# Nanobody variants against a Lysobacter DUF6968 domain-containing protein

The target was a DUF6968 domain-containing protein from Lysobacter.

Target sequence: MWLAERRLRRVAADGSVATVRVRIGQPRTHRDDCVCAVELDSGSGPASRHEIHGVDAWQAIVLAMGFARAMLQAQLRQGHRLLWPDDDEPYALDDLFPSAK

Starting nanobody, numbered sequentially along the chain: EVQLVESGGGVVQPGGSLRLSCAASGFTFDFDPMYWYRQAAGIERELIAYIVSESFTYYVDSVKGRFTISRDNSENTMYLQMNSLRAEDTGLYYCARGKDGIFYGSRRASHMDHWGQGTLVTVSS

The predicted pose of the binder on its target:
Amino acid sequence: MWLAERRLRRVAADGSVATVRVRIGQPRTHRDDCVCAVELDSGSGPASRHEIHGVDAWQAIVLAMGFARAMLQAQLRQGHRLLWPDDDEPYALDDLFPSAK
Amino acid sequence: EVQLVESGGGVVQPGGSLRLSCAASGFTFDFDPMYWYRQAAGIERELIAYIVSESFTYYVDSVKGRFTISRDNSENTMYLQMNSLRAEDTGLYYCARGKDGIFYGSRRASHMDHWGQGTLVTVSS
């Protein structure tokens, strides 16, 4: 089951618009570690799914969030823009994935 | 078939630098986490760094600030830039990949199902 989902509008370089969904799975015990799924569904093909293993649920979630950030950053490197669903203001990745300093 | 080939090892003086390469084939390089391990004589392989993307890397404390991991997806190659080398860095350096490209944060070498043959780094005066 999914722990959290984030929806964004993606605007490609050619102006096409799609809904992007990033999902973080509920962490599960697996043998002697913990697994957390990350899924990116960009609406233009099969969703990209990855399983992240951590020593415990905490690490699995932390690494899964880092993986989700990396997947979204790859969209920006392709020239896409990422926007809030109801707003034309673009995201900064640090707004989505803040870190304490 | 997944294949990993390390190169770039050699003999350097303390304080010197080396750049290791890991050429990969048989899988899509994007978002496949890749790992560097090293093995000193009489010791088990230990993780030293991994890379998921240019902005998602990890280093163990003993190499942080001295080593830089990077990747070039167009060349299917991962790199390890090693600066300020010390005698304790001497060992056989391996690149590795987790089973089916799974991201493992547990540092356990047993989670890796593909290894290169290793490249030897010797730091001696």

All structures and binding effects below were computed, not measured.

## Contacts across the three CDR loops

Binding was evaluated for tyrosine in place of Ser55 with leucine in place of Gly105, which greatly hurt predicted binding. In the template (the best design so far), Ser55 hydrogen-bonded to target Gln73, and the Gly105 backbone to target His53 and Gln59. The variant could not be placed reliably. Leucine may have crowded the close backbone approach that glycine allowed, although either edit could have been responsible.

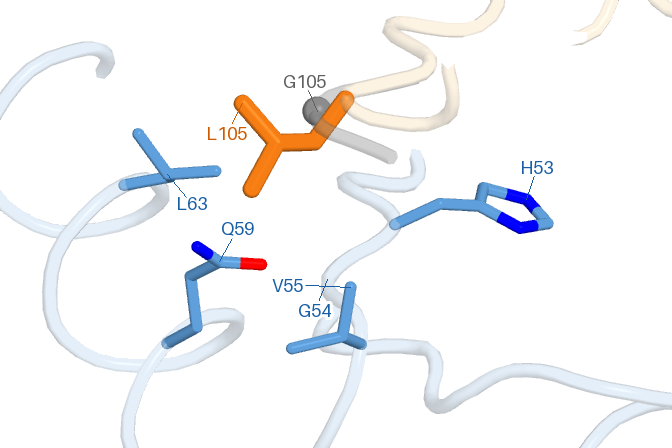
Leucine in place of Gly105 near target His53, Val55 and Gln59, with the old residue gray, the new one orange and target residues blue. Each close-up shows one of several predicted models, with close polar atoms joined by dashes; the text follows the consensus of the predictions, so the two can differ.

Leucine in place of both Phe31 and Val52 gave essentially no change in predicted binding. In CDR1, Leu31 retained target Ala70 and Met71 but not the ring's contacts with Phe67 and Ala74. In CDR2, Leu52 reached target Ala70 as well as Phe67. Binder Ser55 gained a hydrogen bond to target Arg69, while binder Phe56 and Phe103 lost contact with target Phe67. Gains and losses may have cancelled, and neither edit was kept.

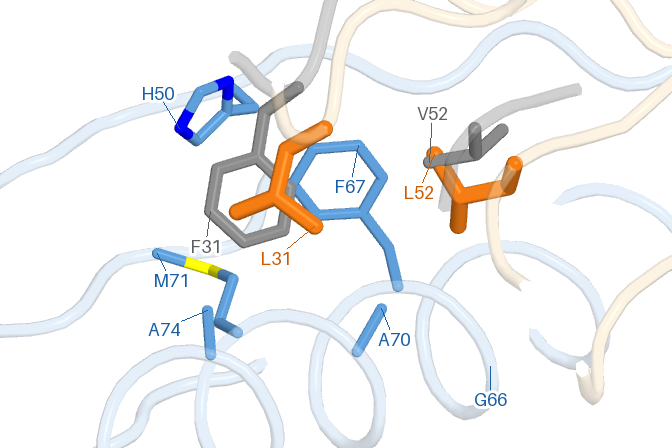
Leucine in place of Phe31 and Val52, beside target Phe67, Ala70, Met71 and Ala74.

With lysine in place of Phe56 and phenylalanine in place of Tyr104, the nanobody was predicted to bind far less readily. Phe56 had covered target Leu63, Gly66 and Phe67, and Tyr104 had rested against target His53. No dependable pose emerged. A charge on the nonpolar helical patch was a plausible cause, but its effect could not be separated from removal of the tyrosine hydroxyl.

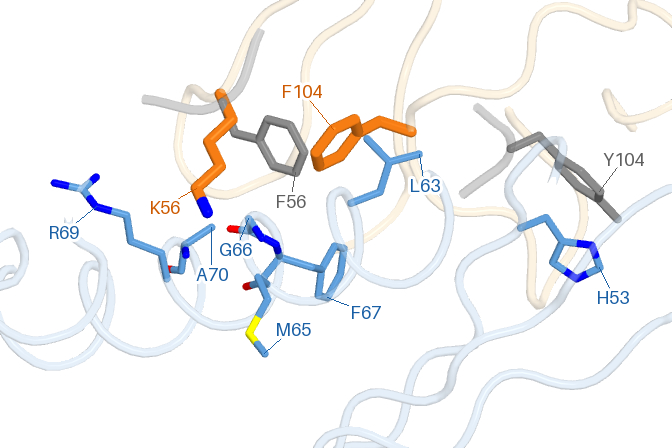
Lysine in place of Phe56 and phenylalanine in place of Tyr104, laid onto the template's pose near target His53, Leu63 and Phe67.

The variant with arginine in place of Ser106 and asparagine in place of Arg108 behaved as a severely compromised binder in the model. Ser106 had only grazed target His53, Val55 and Gln59, whereas Arg108 had formed a salt bridge with target Asp32. The new binding geometry was uncertain, but neutral asparagine could not preserve that charge pair, and arginine may have been too large at position 106.

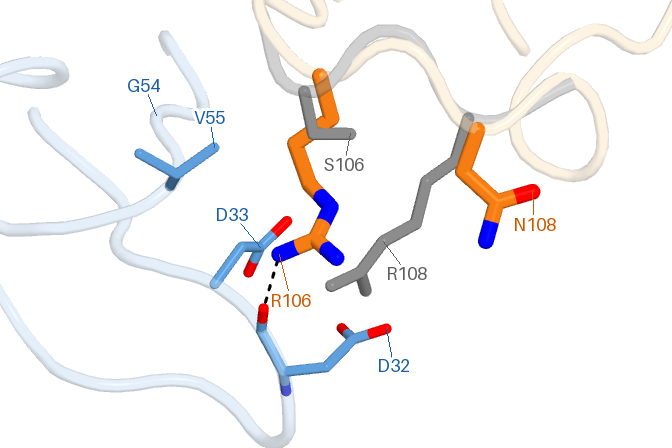
Arginine in place of Ser106 and asparagine in place of Arg108, near target Asp32, Asp33 and Val55.

Leucine in place of Phe31 was evaluated with threonine in place of Ile102, and the pair helped predicted binding. Leu31 lay against target Phe67, Ala70 and Met71, giving up Ala74, and Thr102 met target His53 as isoleucine had. Binder Ser55 lost its hydrogen bond to target Gln73. These contacts did not explain the gain or assign it to either edit. Both entered the template.

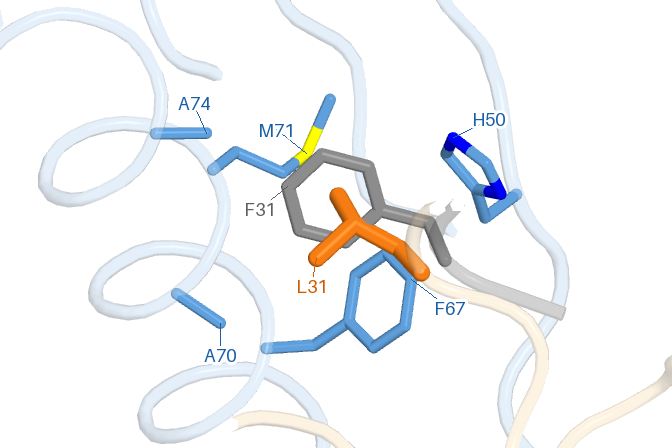
Leucine in place of Phe31, beside target Phe67, Ala70, Met71 and Ala74.

Isoleucine in place of Ser53 with tryptophan in place of Tyr104 gave a far worse predicted binder. Binder Ser53 had made only glancing contact with target Ala70, while Tyr104 had leaned on target His53. Both edits added bulk that may not have fitted, although the modeled complex was too uncertain to show this.

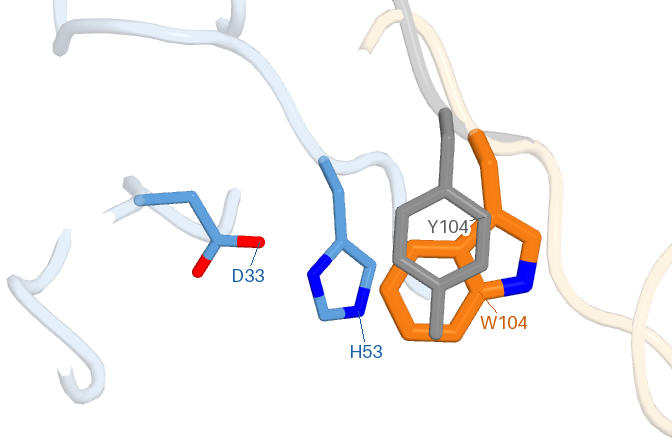
Tryptophan in place of Tyr104, near target Asp33 and His53.

With glutamate in place of Asp100, the nanobody was predicted to bind more readily. Neither residue made lasting contact with the target, but neighboring Gly101 gained a backbone hydrogen bond to target Glu51. Binder Asp30 formed a salt bridge with target Arg77 and Ser55 regained target Gln73, although Leu31 lost target Phe67. The longer side chain may have acted indirectly, by altering how CDR3 sat. Glu100 was carried forward.

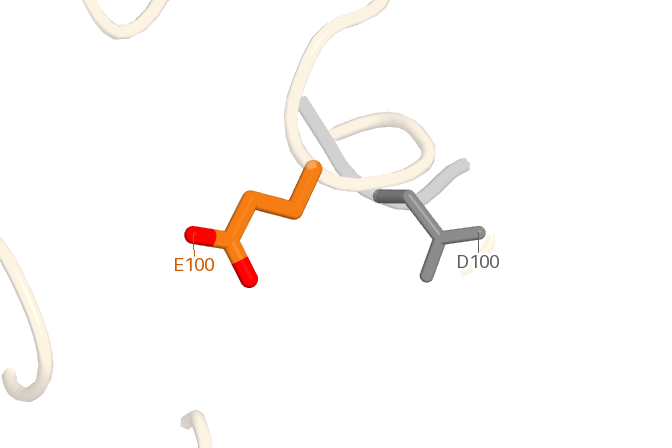
Glutamate in place of Asp100, with no target residue near enough to be drawn.

## The target's helical face and neighboring strand

The variant with tyrosine in place of Val52 was modeled as a severely compromised binder. Valine had touched target Phe67, and tyrosine extended to Ala70 and Met71, which binder Leu31 no longer reached. The Leu31 backbone instead bonded to target His50, and target Arg77 exchanged binder Asp30 for Glu54 as its salt-bridge partner. The large ring appeared to win its contacts by displacing CDR1 from the helix.

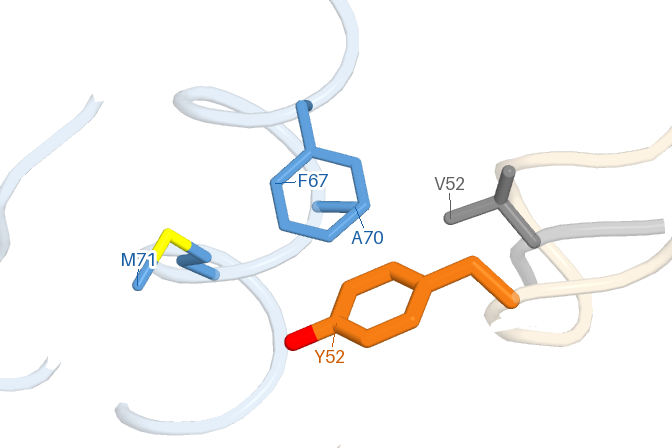
Tyrosine in place of Val52, beside target Phe67, Ala70 and Met71.

Binding was evaluated for isoleucine in place of Thr102, a reversion that neither helped nor hurt in the prediction. Threonine had by then only brushed target Glu51 and His53, and isoleucine restored packing against His53. This indifference suggested that Leu31 had mattered more in the earlier paired gain, though the template had since changed. Thr102 stayed.

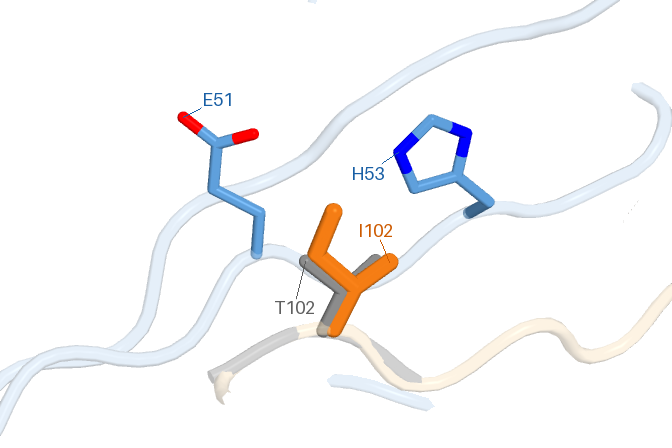
Isoleucine in place of Thr102, beside target Glu51 and His53.

Lysine in place of Arg108 produced no appreciable change in predicted binding. Like arginine, lysine lay against target Asp32 and formed a salt bridge with it. A long, positively charged side chain therefore seemed sufficient here, with no special need for the guanidinium group. The template retained Arg108.

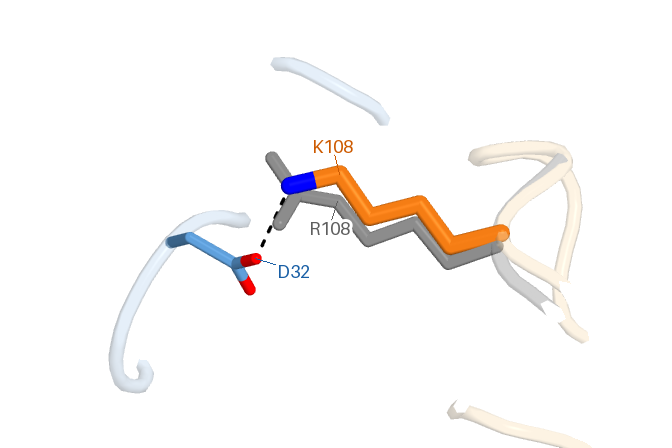
Lysine in place of Arg108, beside target Asp32.

With glutamate in place of Phe56, the nanobody was expected to bind far less readily. Of the ring's contacts with target Leu63, Gly66 and Phe67, only Gly66 remained, and a new contact between binder Leu31 and target Ala74 did not compensate. Together with the earlier lysine variant, this suggested that the patch needed hydrophobic cover and tolerated charge poorly.

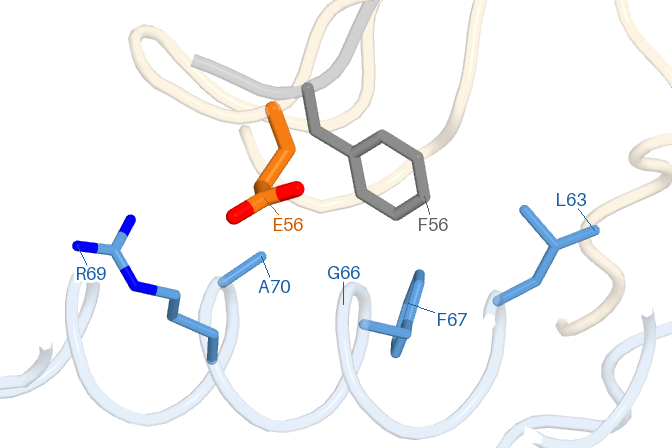
Glutamate in place of Phe56, near target Leu63, Gly66 and Phe67.

The variant with tyrosine in place of Phe103 behaved as a much poorer binder in the calculations. Phe103 had nestled among target Ile52, Leu63 and Phe67 while its backbone paired with target Glu51 and His53, linking strand and helix. Tyrosine yielded no trustworthy pose. Its only addition was a hydroxyl, which probably lacked room or a hydrogen-bond partner in this nonpolar site.

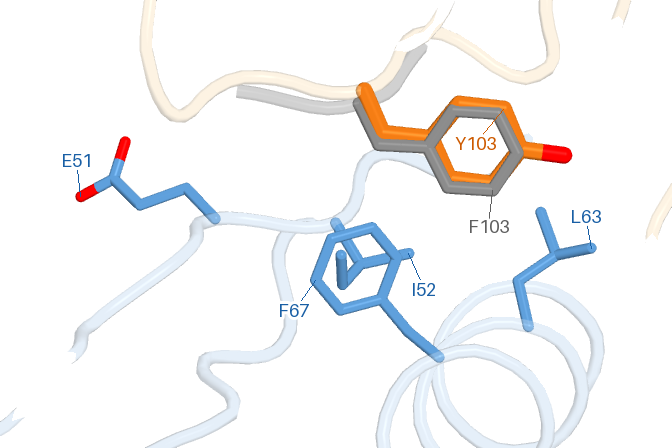
Tyrosine in place of Phe103, near target Ile52, Leu63 and Phe67.

Binding was evaluated for tryptophan in place of Leu31, which hurt predicted binding. Tryptophan kept leucine's contacts with target Ala70 and Met71 and added Ala74, but adjacent binder Asp30 lost its salt bridge to target Arg77. The bulky indole may have shifted CDR1 enough to cost more than the extra packing returned.

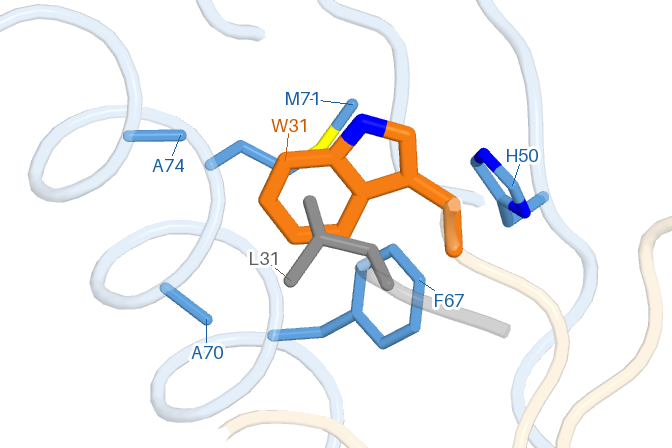
Tryptophan in place of Leu31, beside target Ala70, Met71 and Ala74.

## CDR3 along the strand and the polar rim

Glutamine in place of Ser55 with tyrosine in place of Gly105 made a far worse predicted binder. Gln55 merely skimmed target Arg69 and Gln73, losing serine's hydrogen bond to the latter. Tyr105 spread over target His53, Gly54, Val55 and Gln59 but lacked glycine's backbone bond to His53. Binder Asp30 also lost target Arg77, and Arg108 no longer packed against target Asp32. Added surface contact apparently could not replace the lost interactions, though neither edit was tested alone.

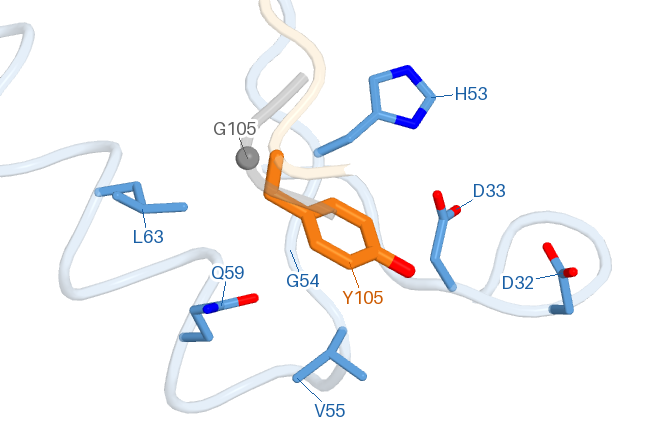
Tyrosine in place of Gly105, beside target His53, Gly54, Val55 and Gln59.

With proline in place of Arg107, the nanobody was predicted to bind more readily. Neither side chain engaged the target consistently. However, binder Ser106 gained a hydrogen bond to target Gln59 and Thr102 settled against target His53, while Arg108 lost its packing with target Asp32 but kept the salt bridge. By restricting the backbone, proline may have favored a loop shape suited to the target. Pro107 joined the template.

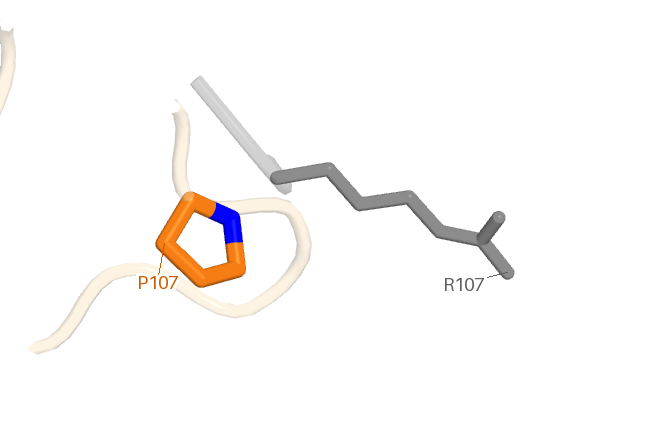
Proline in place of Arg107, with no target residue within drawing range.

The variant with alanine in place of Gly98 and histidine in place of Thr102 behaved as an improved binder in the model. Where threonine had simply touched target His53, histidine hydrogen-bonded to it and packed against both it and target Glu51. Position 98 had no persistent target contact before or after, though alanine may have steadied the base of CDR3. Their contributions were not separated, and both edits were kept.

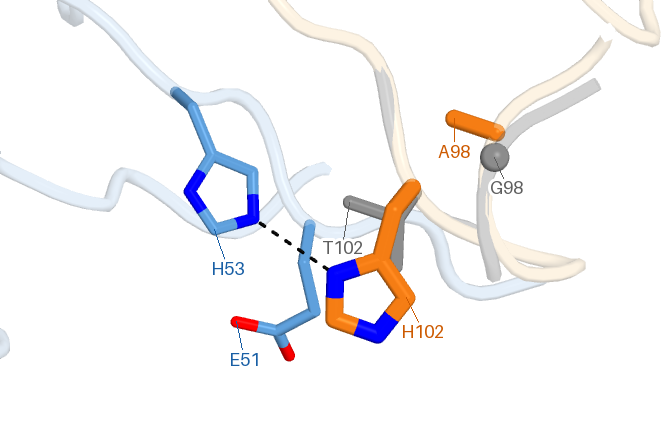
Histidine in place of Thr102 and alanine in place of Gly98, with target Glu51 and His53.

Lysine in place of Tyr104 was evaluated with serine in place of Gly105, and together they sharply hurt predicted binding. Lys104 stayed against target His53, hydrogen-bonded to it and formed a salt bridge with target Asp33. Ser105 bonded to target Gln59, but glycine's backbone bond to His53 disappeared. Binder Ser106, Phe103 and Ser55 lost target Gln59, Phe67 and Arg69, respectively. The new polar contacts seemed to come at the expense of the loop's overall fit.

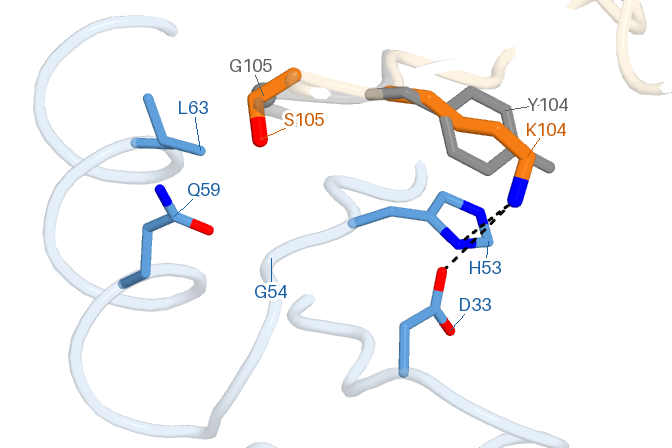
Lysine in place of Tyr104 and serine in place of Gly105, near target Asp33, His53 and Gln59.

Glutamine in place of His102 left predicted binding about the same. Glutamine hydrogen-bonded to target Glu51 and His53 and kept histidine's packing against Glu51, though not against His53. Binder Ser55 lost its bond to target Arg69. Either polar side chain appeared able to serve this part of the strand, and His102 remained.

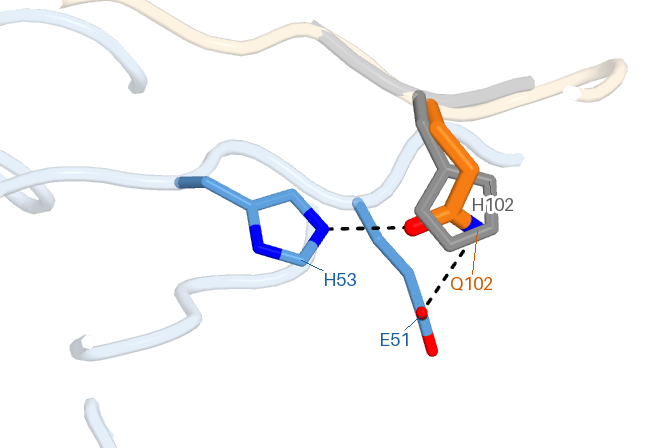
Glutamine in place of His102, beside target Glu51 and His53.

## The assembled interface

The best design carried Leu31, Ala98, Glu100, His102 and Pro107. It was predicted to bind far better than the starting nanobody, and its interface was modeled with confidence.

Final sequence: EVQLVESGGGVVQPGGSLRLSCAASGFTFDLDPMYWYRQAAGIERELIAYIVSESFTYYVDSVKGRFTISRDNSENTMYLQMNSLRAEDTGLYYCARAKEGHFYGSPRASHMDHWGQGTLVTVSS

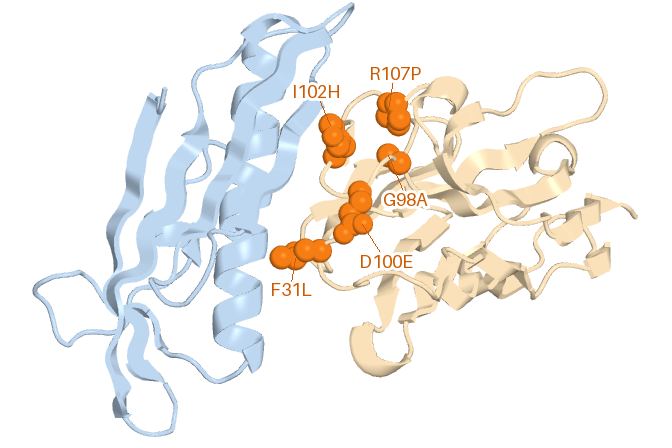
The final complex, with the target pale blue, the binder pale orange and side chains that differ from the start as orange spheres.

The predictions favored a binder that paired with the target's strand while covering the adjacent hydrophobic helix face. The backbones of binder Gly101, Phe103 and Gly105 bonded along target Glu51 and His53. Phenylalanines at binder positions 56 and 103 covered target Leu63 and Phe67, supported on the helix by moderately sized aliphatic residues at 31 and 52. Around this core, the favored designs had Asp30 facing target Arg77, Ser55 facing target Arg69 and Gln73, Ser106 facing target Gln59, histidine or glutamine at 102, and arginine or lysine at 108 for target Asp32. Glu100 and Pro107 helped without steady contact, possibly by shaping CDR3.

The predictions argued against charge at binder position 56, a hydroxyl on the ring at 103, tyrosine at 52 and tryptophan at 31. They also favored leaving Tyr104 and Gly105 intact, although those were only changed alongside other edits. Extra side-chain contacts did not pay when they cost the backbone pairing or pushed a neighboring loop off the helix.